An antibody facing this site on a bacterial anti-sigma factor antagonist has a mixed chemical problem: the mostly helical surface sets leucines and valines beside polar groups and positively charged arginines. Covering hydrocarbon is generally favorable, but a polar group stripped of water needs a new partner.

Target sequence: MFSMQLEPHGVVRLTGRLDASEADRAIDGLDAITGPVTLDCSNLEYISSAGLSVMLVTHRRLRAAGHALRLTNLQPRVRNVFTYAGLHRVLQIE

Starting antibody Fv: VH: EVKLHQSGAELVNPGASVKISCKAPGYDFAVQLVEWVKQRPGHGLEWIGEILPLLDYKNYNEKFKDKATFTADTSSNTAYMQLSSLTSDDSAVYYCAKLAFLYWGQGTTVTVSS VL: DIELTQSPSSMYASLGERVTITCKASQDVGGFLNWFQQKPGKSPKTLIYHADDLKDGVPSRFSGSGSGQDYSLIISSLEFEDMGIYYCLQNRSTPLTFGGGTKLELK

Here is the predicted structure of the unmutated complex.
């Protein structure tokens, strides 16, 4: 189960499991935000390669518009998925 | 054990080009950085650069930016490095690696004849 | 560029001996420091990632430690199969950089 809660000032709280079944909905939800985006990942428990694709295409879109994508509060297991892929050097992970 | 499979050894003339392939099994190919490394006796290991296939993101070590060109084909899970304008200094073993260097390819020996 | 200085550049050790190899970074690498072993004619084999995480299938006599700029690879009891060259690598920031290597030979 996966959910996104849009909060003020471009904060989006992610909860649950972001996998291929949720990827299109996640992209659509993030595309609604035209300014900088901060992802609060404190309740994100799992991310697949499709979920990584959501983060990367969102990063590319925002960067082209001069805005940052920030990922915050990643749980250790999920953070390892990003760092094993080398994405700590591509994405802004705090 | 996950293995990266590189193309075979190359014997090439000075001034020519060579294209080395690195096939990486797995559905997650497009979202993982592929790293390229050069090893020569007496010169240690040198990072050439990296490619993130999904974004066509490429980051070259400044030393190699005019020597190496990265491409990737997500349909075949294969990354490529082309080396151009070959000289004897380019004779080396070239490796690809993935997943924070947890997995290394077997290496591709390039020999530039004189 | 972050430079990695390995010490020693070479050493002799006896079977069963505890071996320590160090890697000093010119800047804080935040634990993004790997150790790998290379035997003649073979590709590198990663032993330790992220400073102290042992790769699955690597013998438990290998361990890593350190933080910031100072890292160590430890072999608790040297075995014959541990001969080879050991390298550190930082993957914190580009350009990624390697240590100069430590050649470990049987005494």

All structures and changes in binding described here come from computation, not experiment. Residues are numbered sequentially along each chain, without an antibody numbering scheme. Binder residues carry the label VH or VL, and unlabelled residues belong to the target. Each variant is built on, and compared with, the best design so far, called the incumbent.

## Variant 1: VH 31, VL 32 and 49

The first mutations are VH V31L, VL F32H and VL Y49G. Initially, VH Val31 rests against the target's Ser49, Leu52, Ser53 and Leu56, VL Phe32 touches Thr83 and His88, and VL Tyr49 lies against Tyr84 and hydrogen-bonds to it.

Predicted affinity falls, so the starting design stays. VH Leu31 loses target Leu52, VL His32 gives up Thr83 but hydrogen-bonds to His88, and VL Gly49 hardly reaches Tyr84. Lost packing may outweigh the new hydrogen bonds here and nearby.

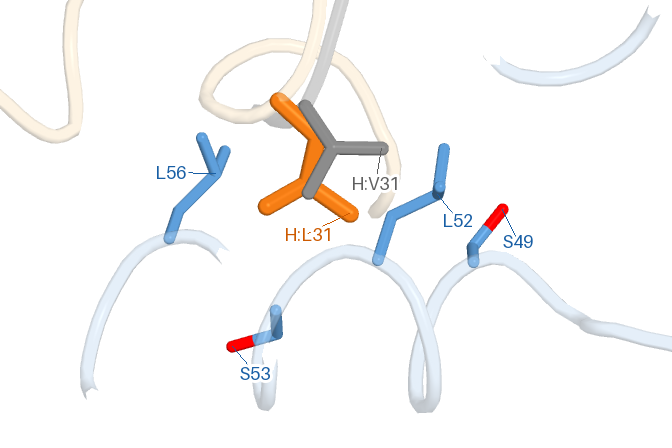
VH V31L beside Ser49, Leu52, Ser53 and Leu56, with the old side chain gray, the new one orange and the target's residues blue. Each close-up shows one of several predicted models, with close polar atoms joined by dashes; some don't hold up in repeat predictions, and the text doesn't count them.

## Variant 2: VH 31, 55 and 57

VH V31F, L55M and Y57F replace the same valine, a leucine lying on Leu56 and Arg60, and a tyrosine touching Val90.

The modelled interface deteriorates sharply. VH Met55 adds His59 and VH Phe57 keeps Val90, but VH Phe31 retains only Ser53, suggesting that a ring fits poorly in the valine's place.

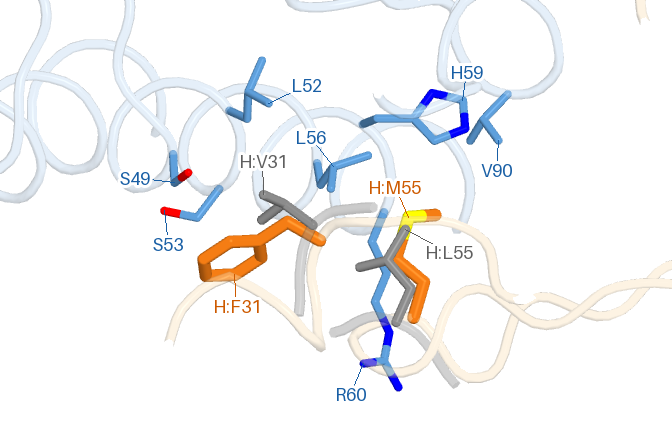
VH V31F and L55M with target residues including Ser53, Leu56, His59 and Arg60.

## Variant 3: VH 99 and VL 32

VH L99V shortens a leucine that touches Tyr84, while VL F32L removes the ring against Thr83 and His88.

The pair is predicted to be harmless but no real help, and the incumbent stays. VH Val99 still meets Tyr84, and VL Leu32 keeps His88. A new contact between VL His50 and Tyr84 may offset losing Thr83.

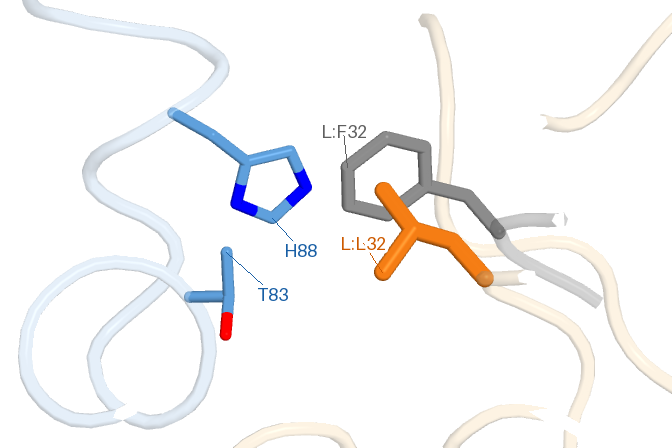
VL F32L beside Thr83 and His88.

## Variant 4: VH 33 and 100

VH L33I and A100S alter residues that form backbone-to-backbone hydrogen bonds with Ala85 and Tyr84, respectively. The leucine also covers Gly86.

Predicted affinity rises, and both mutations are carried forward. VH Ile33 preserves the leucine's contacts. VH Ser100 keeps its backbone bond, settles against Tyr84 and adds hydrogen bonds to the backbone of Thr83 and Tyr84. A small hydroxyl satisfying the target's main chain is a plausible explanation, though neither mutation is tested alone.

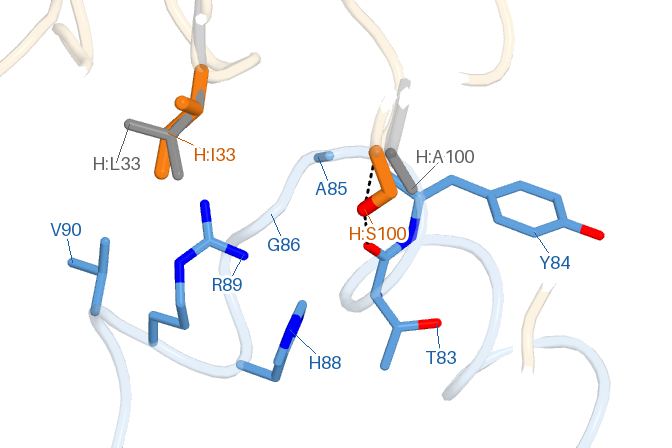
VH L33I and A100S with target residues including Thr83, Tyr84, Ala85 and Gly86.

## Variant 5: VH 52 and VL 32

VH L52V trims a leucine nestled among Leu56, Leu87 and Val90, and VL F32I replaces the ring on Thr83 and His88.

This variant scores far below the incumbent. Both new side chains only graze the target, and contacts gained by VL His50 and VL Asn91 do not compensate. Valine is probably too short for the hydrophobic cluster, although the isoleucine may share the blame.

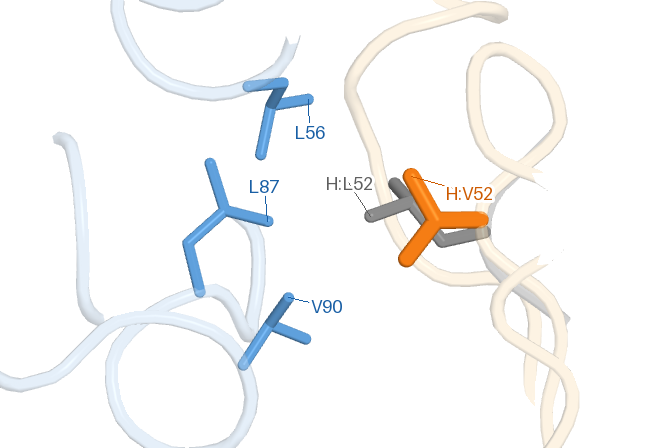
VH L52V facing Leu56, Leu87 and Val90.

## Variant 6: VH 31, 54 and 99

VH V31T, L54F and L99D change the valine on the Ser49 helix, a leucine against Ser53 and Leu56, and the leucine on Tyr84.

Predicted affinity decreases steeply. The binder shifts position, VH Thr31 just brushes Ser49, and neither VH Phe54 nor VH Asp99 holds a steady contact. Disturbing two aliphatic contacts on one helix may unseat the binder, but the movement obscures individual effects.

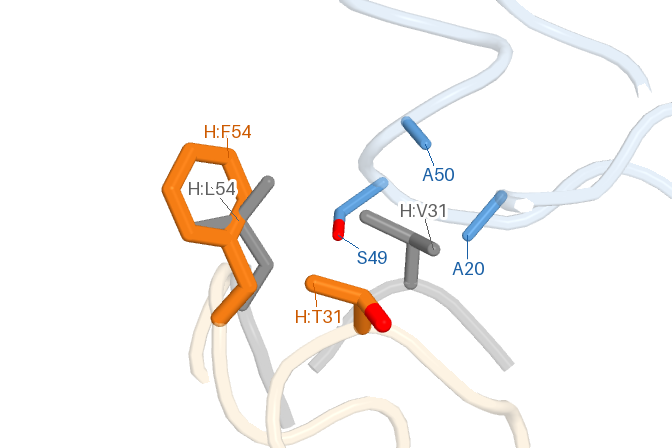
VH V31T and L54F near Ala20, Ser49 and Ala50, with the old binder overlaid on the new pose.

## Variant 7: VH 32 and 99

VH Q32E and L99K introduce opposite charges in place of a glutamine touching Ala85 and the leucine touching Tyr84.

The modelled interface improves, making this the incumbent. VH Glu32 still meets Ala85, while VH Lys99 has little contact with Tyr84. These contacts do not explain the gain.

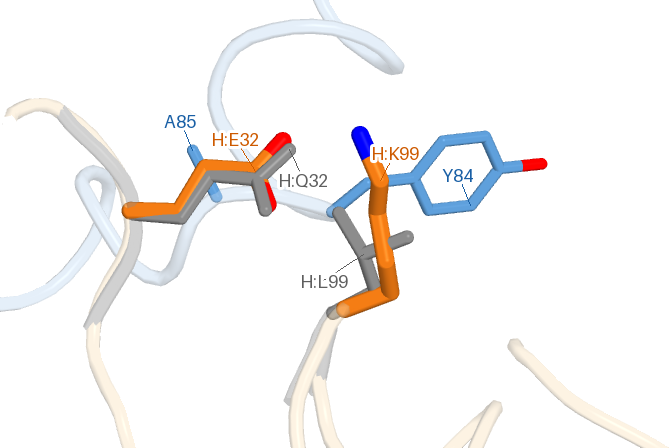
VH Q32E and L99K near Tyr84 and Ala85.

## Variant 8: VH 35 and 52

VH E35I replaces a glutamate salt-bridged to Arg89, and VH L52N replaces the leucine among Leu56, Leu87 and Val90.

Together they are predicted to be very harmful. VH Ile35 scarcely meets Arg89, and VH Asn52 only skims Leu56 and Leu87. Both look chemically mismatched: hydrocarbon cannot pair with a charge, and an amide offers little to a greasy patch.

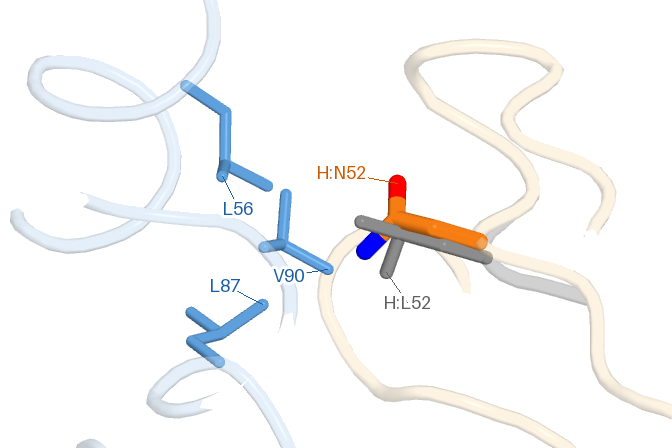
VH L52N facing Leu56, Leu87 and Val90.

## Variant 9: VH 55 and 100

VH L55F and S100Y put rings in place of the leucine on Leu56 and Arg60 and the serine bonded to Thr83 and Tyr84.

A large fall in predicted affinity follows. VH Phe55 adds Val57 and VH Tyr100 adds His88, but the serine's side-chain hydrogen bonds vanish and VH Leu52 loses Val90. Extra bulk apparently cannot replace those well-placed interactions.

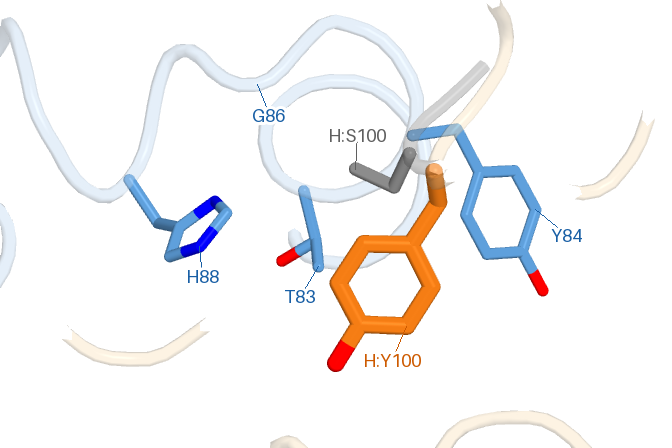
VH S100Y beside Thr83, Tyr84, Gly86 and His88.

## Variant 10: VH 31 and 55

VH V31Q and L55W enlarge the valine that spans Ser49 to Leu56 and the leucine on Leu56 and Arg60.

The result scores far below the incumbent. VH Gln31 hydrogen-bonds to Ser53 but leaves Leu56, VH Trp55 adds His59, and VH Leu52 again loses Val90. Larger residues here may keep their neighbors from seating closely.

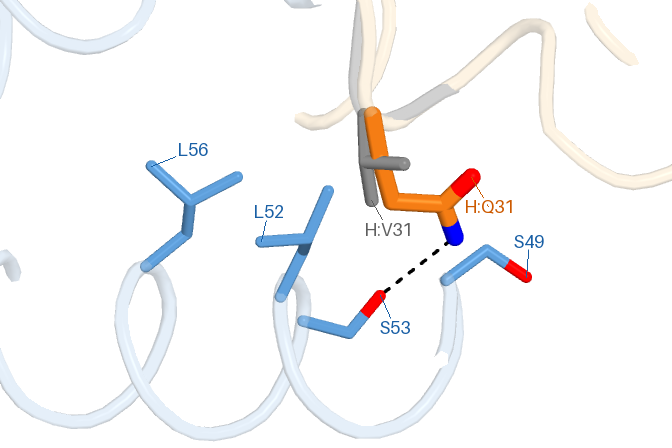
VH V31Q beside the target's Ser49, Leu52, Ser53 and Leu56.

## Variant 11: VH 57, VL 91 and 93

Next come VH Y57E, VL N91Y and VL S93K. The outgoing tyrosine touches Val90, the asparagine hydrogen-bonds through its backbone to His88 and Arg89, and the serine grazes Arg89.

Predicted affinity increases, and all three join the incumbent. VH Glu57 trades Val90 for a salt bridge with Arg63. VL Tyr91 keeps the backbone bonds and leans on His88, while VL Lys93 remains peripheral. The charge pair and the added packing are both likely contributors.

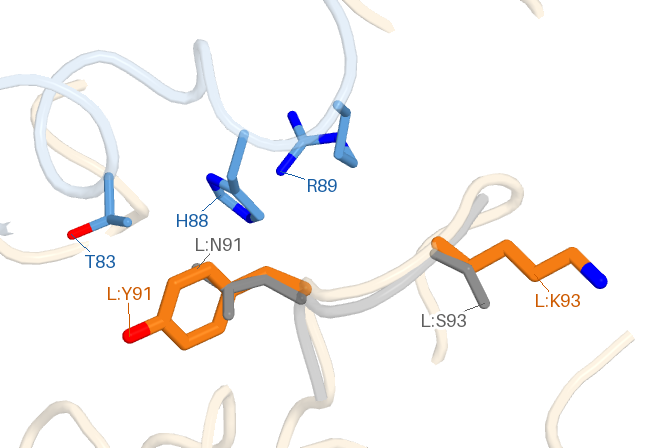
VL N91Y and S93K near Thr83, His88 and Arg89.

## Variant 12: VH 100, VL 32 and 96

VH S100L, VL F32H and VL L96Y replace the serine bonded to Thr83 and Tyr84, the ring on Thr83 and His88, and a leucine against Arg89.

The modelled interface deteriorates badly. VH Leu100 packs without hydrogen bonds, VL His32 has no stable contact, and VL Tyr91 loses His88. VL Tyr96 hydrogen-bonds to Arg89, but that arginine's salt bridge with VH Glu35 disappears. The disrupted polar network probably accounts for much of the cost.

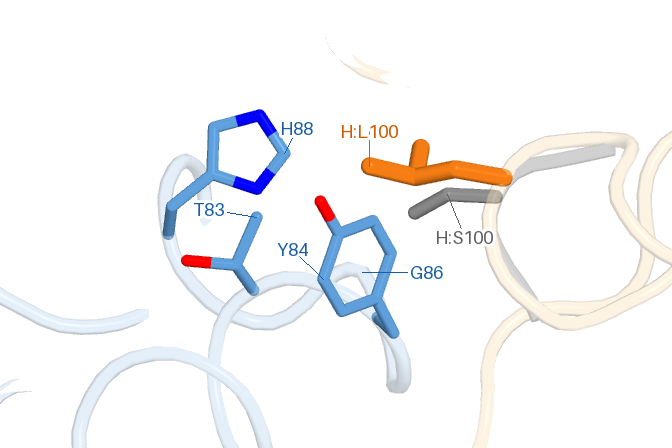
VH S100L beside Thr83, Tyr84, Gly86 and His88.

## Variant 13: VH 100 and VL 91

VH S100Y again replaces the serine at Thr83 and Tyr84, now with VL Y91D, which exchanges the ring on His88 for an acid.

Predicted affinity decreases. VL Asp91 gains a salt bridge to Arg89 but loses its backbone bond there and its packing against His88. VH Tyr100 lacks the serine's side-chain bonds, and VL Phe32 loses Thr83. The new charge pair seems insufficient to repay these losses.

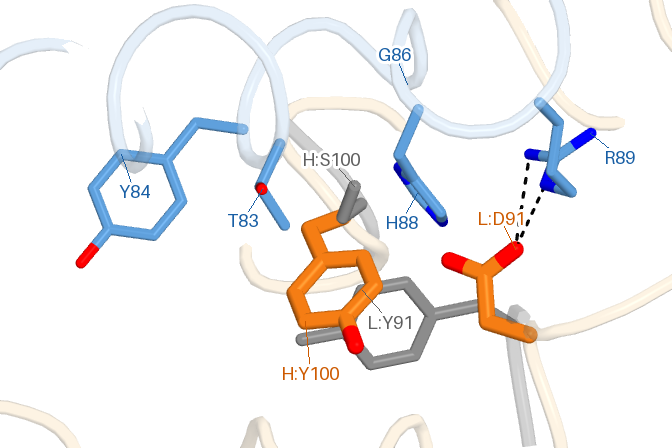
VH S100Y and VL Y91D with Thr83, Tyr84, Gly86, His88 and Arg89.

## Variant 14: VL 32, 92 and 94

VL F32S, R92S and T94Y alter the ring on Thr83 and His88, an arginine brushing His88 and Arg89, and a threonine just reaching Arg89.

This combination scores below the incumbent. VL Tyr94 now rests on Arg89, but both serines make only glancing contact. Losing the phenylalanine's broad surface may cost more than the tyrosine supplies.

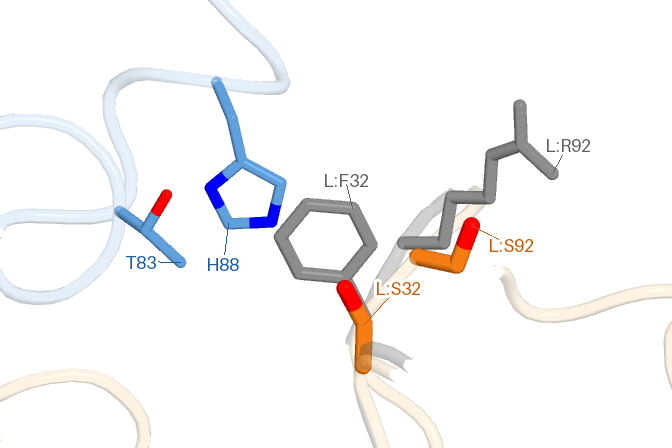
VL F32S and R92S near Thr83 and His88.

## Variant 15: VH 100 and VL 32

VH S100V and VL F32I substitute branched hydrocarbons for the serine at Thr83 and Tyr84 and the ring at Thr83 and His88.

Predicted affinity falls a long way. VH Val100 touches Tyr84 but loses even the backbone-to-backbone bond, and VL Ile32 hardly meets His88. Branching next to the main chain may fit poorly at either position.

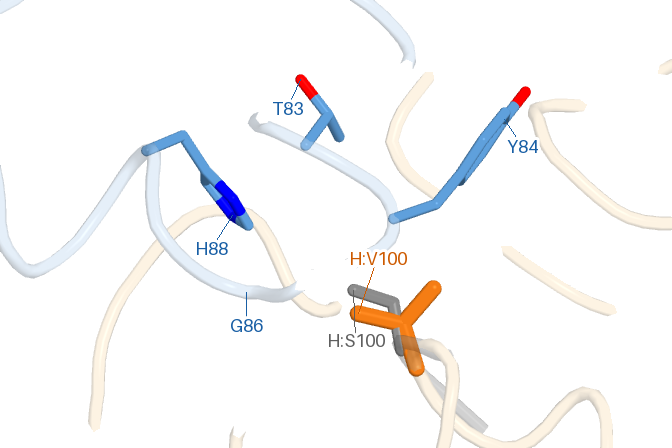
VH S100V beside Thr83, Tyr84, Gly86 and His88.

## What the target wants

The best design is variant 11, with predicted affinity far above the start. It carries VH Q32E, L33I, Y57E, L99K and A100S, plus VL N91Y and S93K.

Final sequence: VH: EVKLHQSGAELVNPGASVKISCKAPGYDFAVEIVEWVKQRPGHGLEWIGEILPLLDEKNYNEKFKDKATFTADTSSNTAYMQLSSLTSDDSAVYYCAKKSFLYWGQGTTVTVSS VL: DIELTQSPSSMYASLGERVTITCKASQDVGGFLNWFQQKPGKSPKTLIYHADDLKDGVPSRFSGSGSGQDYSLIISSLEFEDMGIYYCLQYRKTPLTFGGGTKLELK

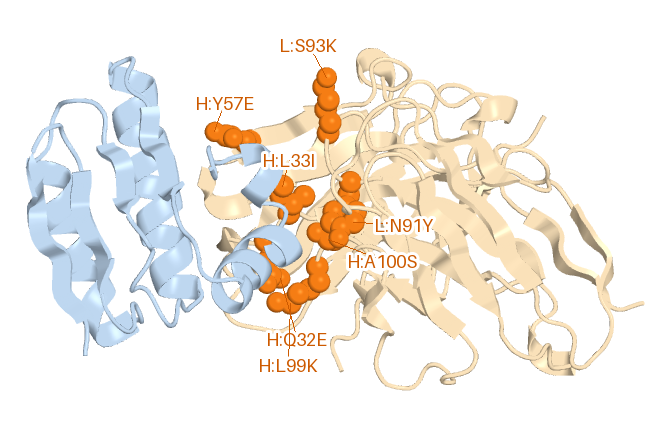
The final complex, with the target pale blue, the binder pale orange and the mutated side chains as orange spheres.

Because mutations come in groups, preferences at single positions are inferences. Around target Leu56, the predictions favor modest aliphatic side chains: VH Val31, VH Leu52, VH Leu54 and VH Leu55. Along Thr83 to Gly86, they favor backbone pairing through VH Ile33 and VH Ser100, with the serine's small hydroxyl adding bonds of its own.

The favored design meets arginines with acids, VH Glu35 and VH Glu50 at Arg89 and VH Glu57 at Arg63, while VL Leu96 flanks Arg89. Rings cover the rest: VL Tyr49 on Tyr84, and VL Tyr91 and VL Phe32 on His88, although leucine appears tolerable at VL 32.

The predictions argue against enlarging VH 31 or 55, shrinking VH 52 or making it polar, replacing VH Ser100 with something bulky or hydrophobic, and stripping the VL rings down to small residues.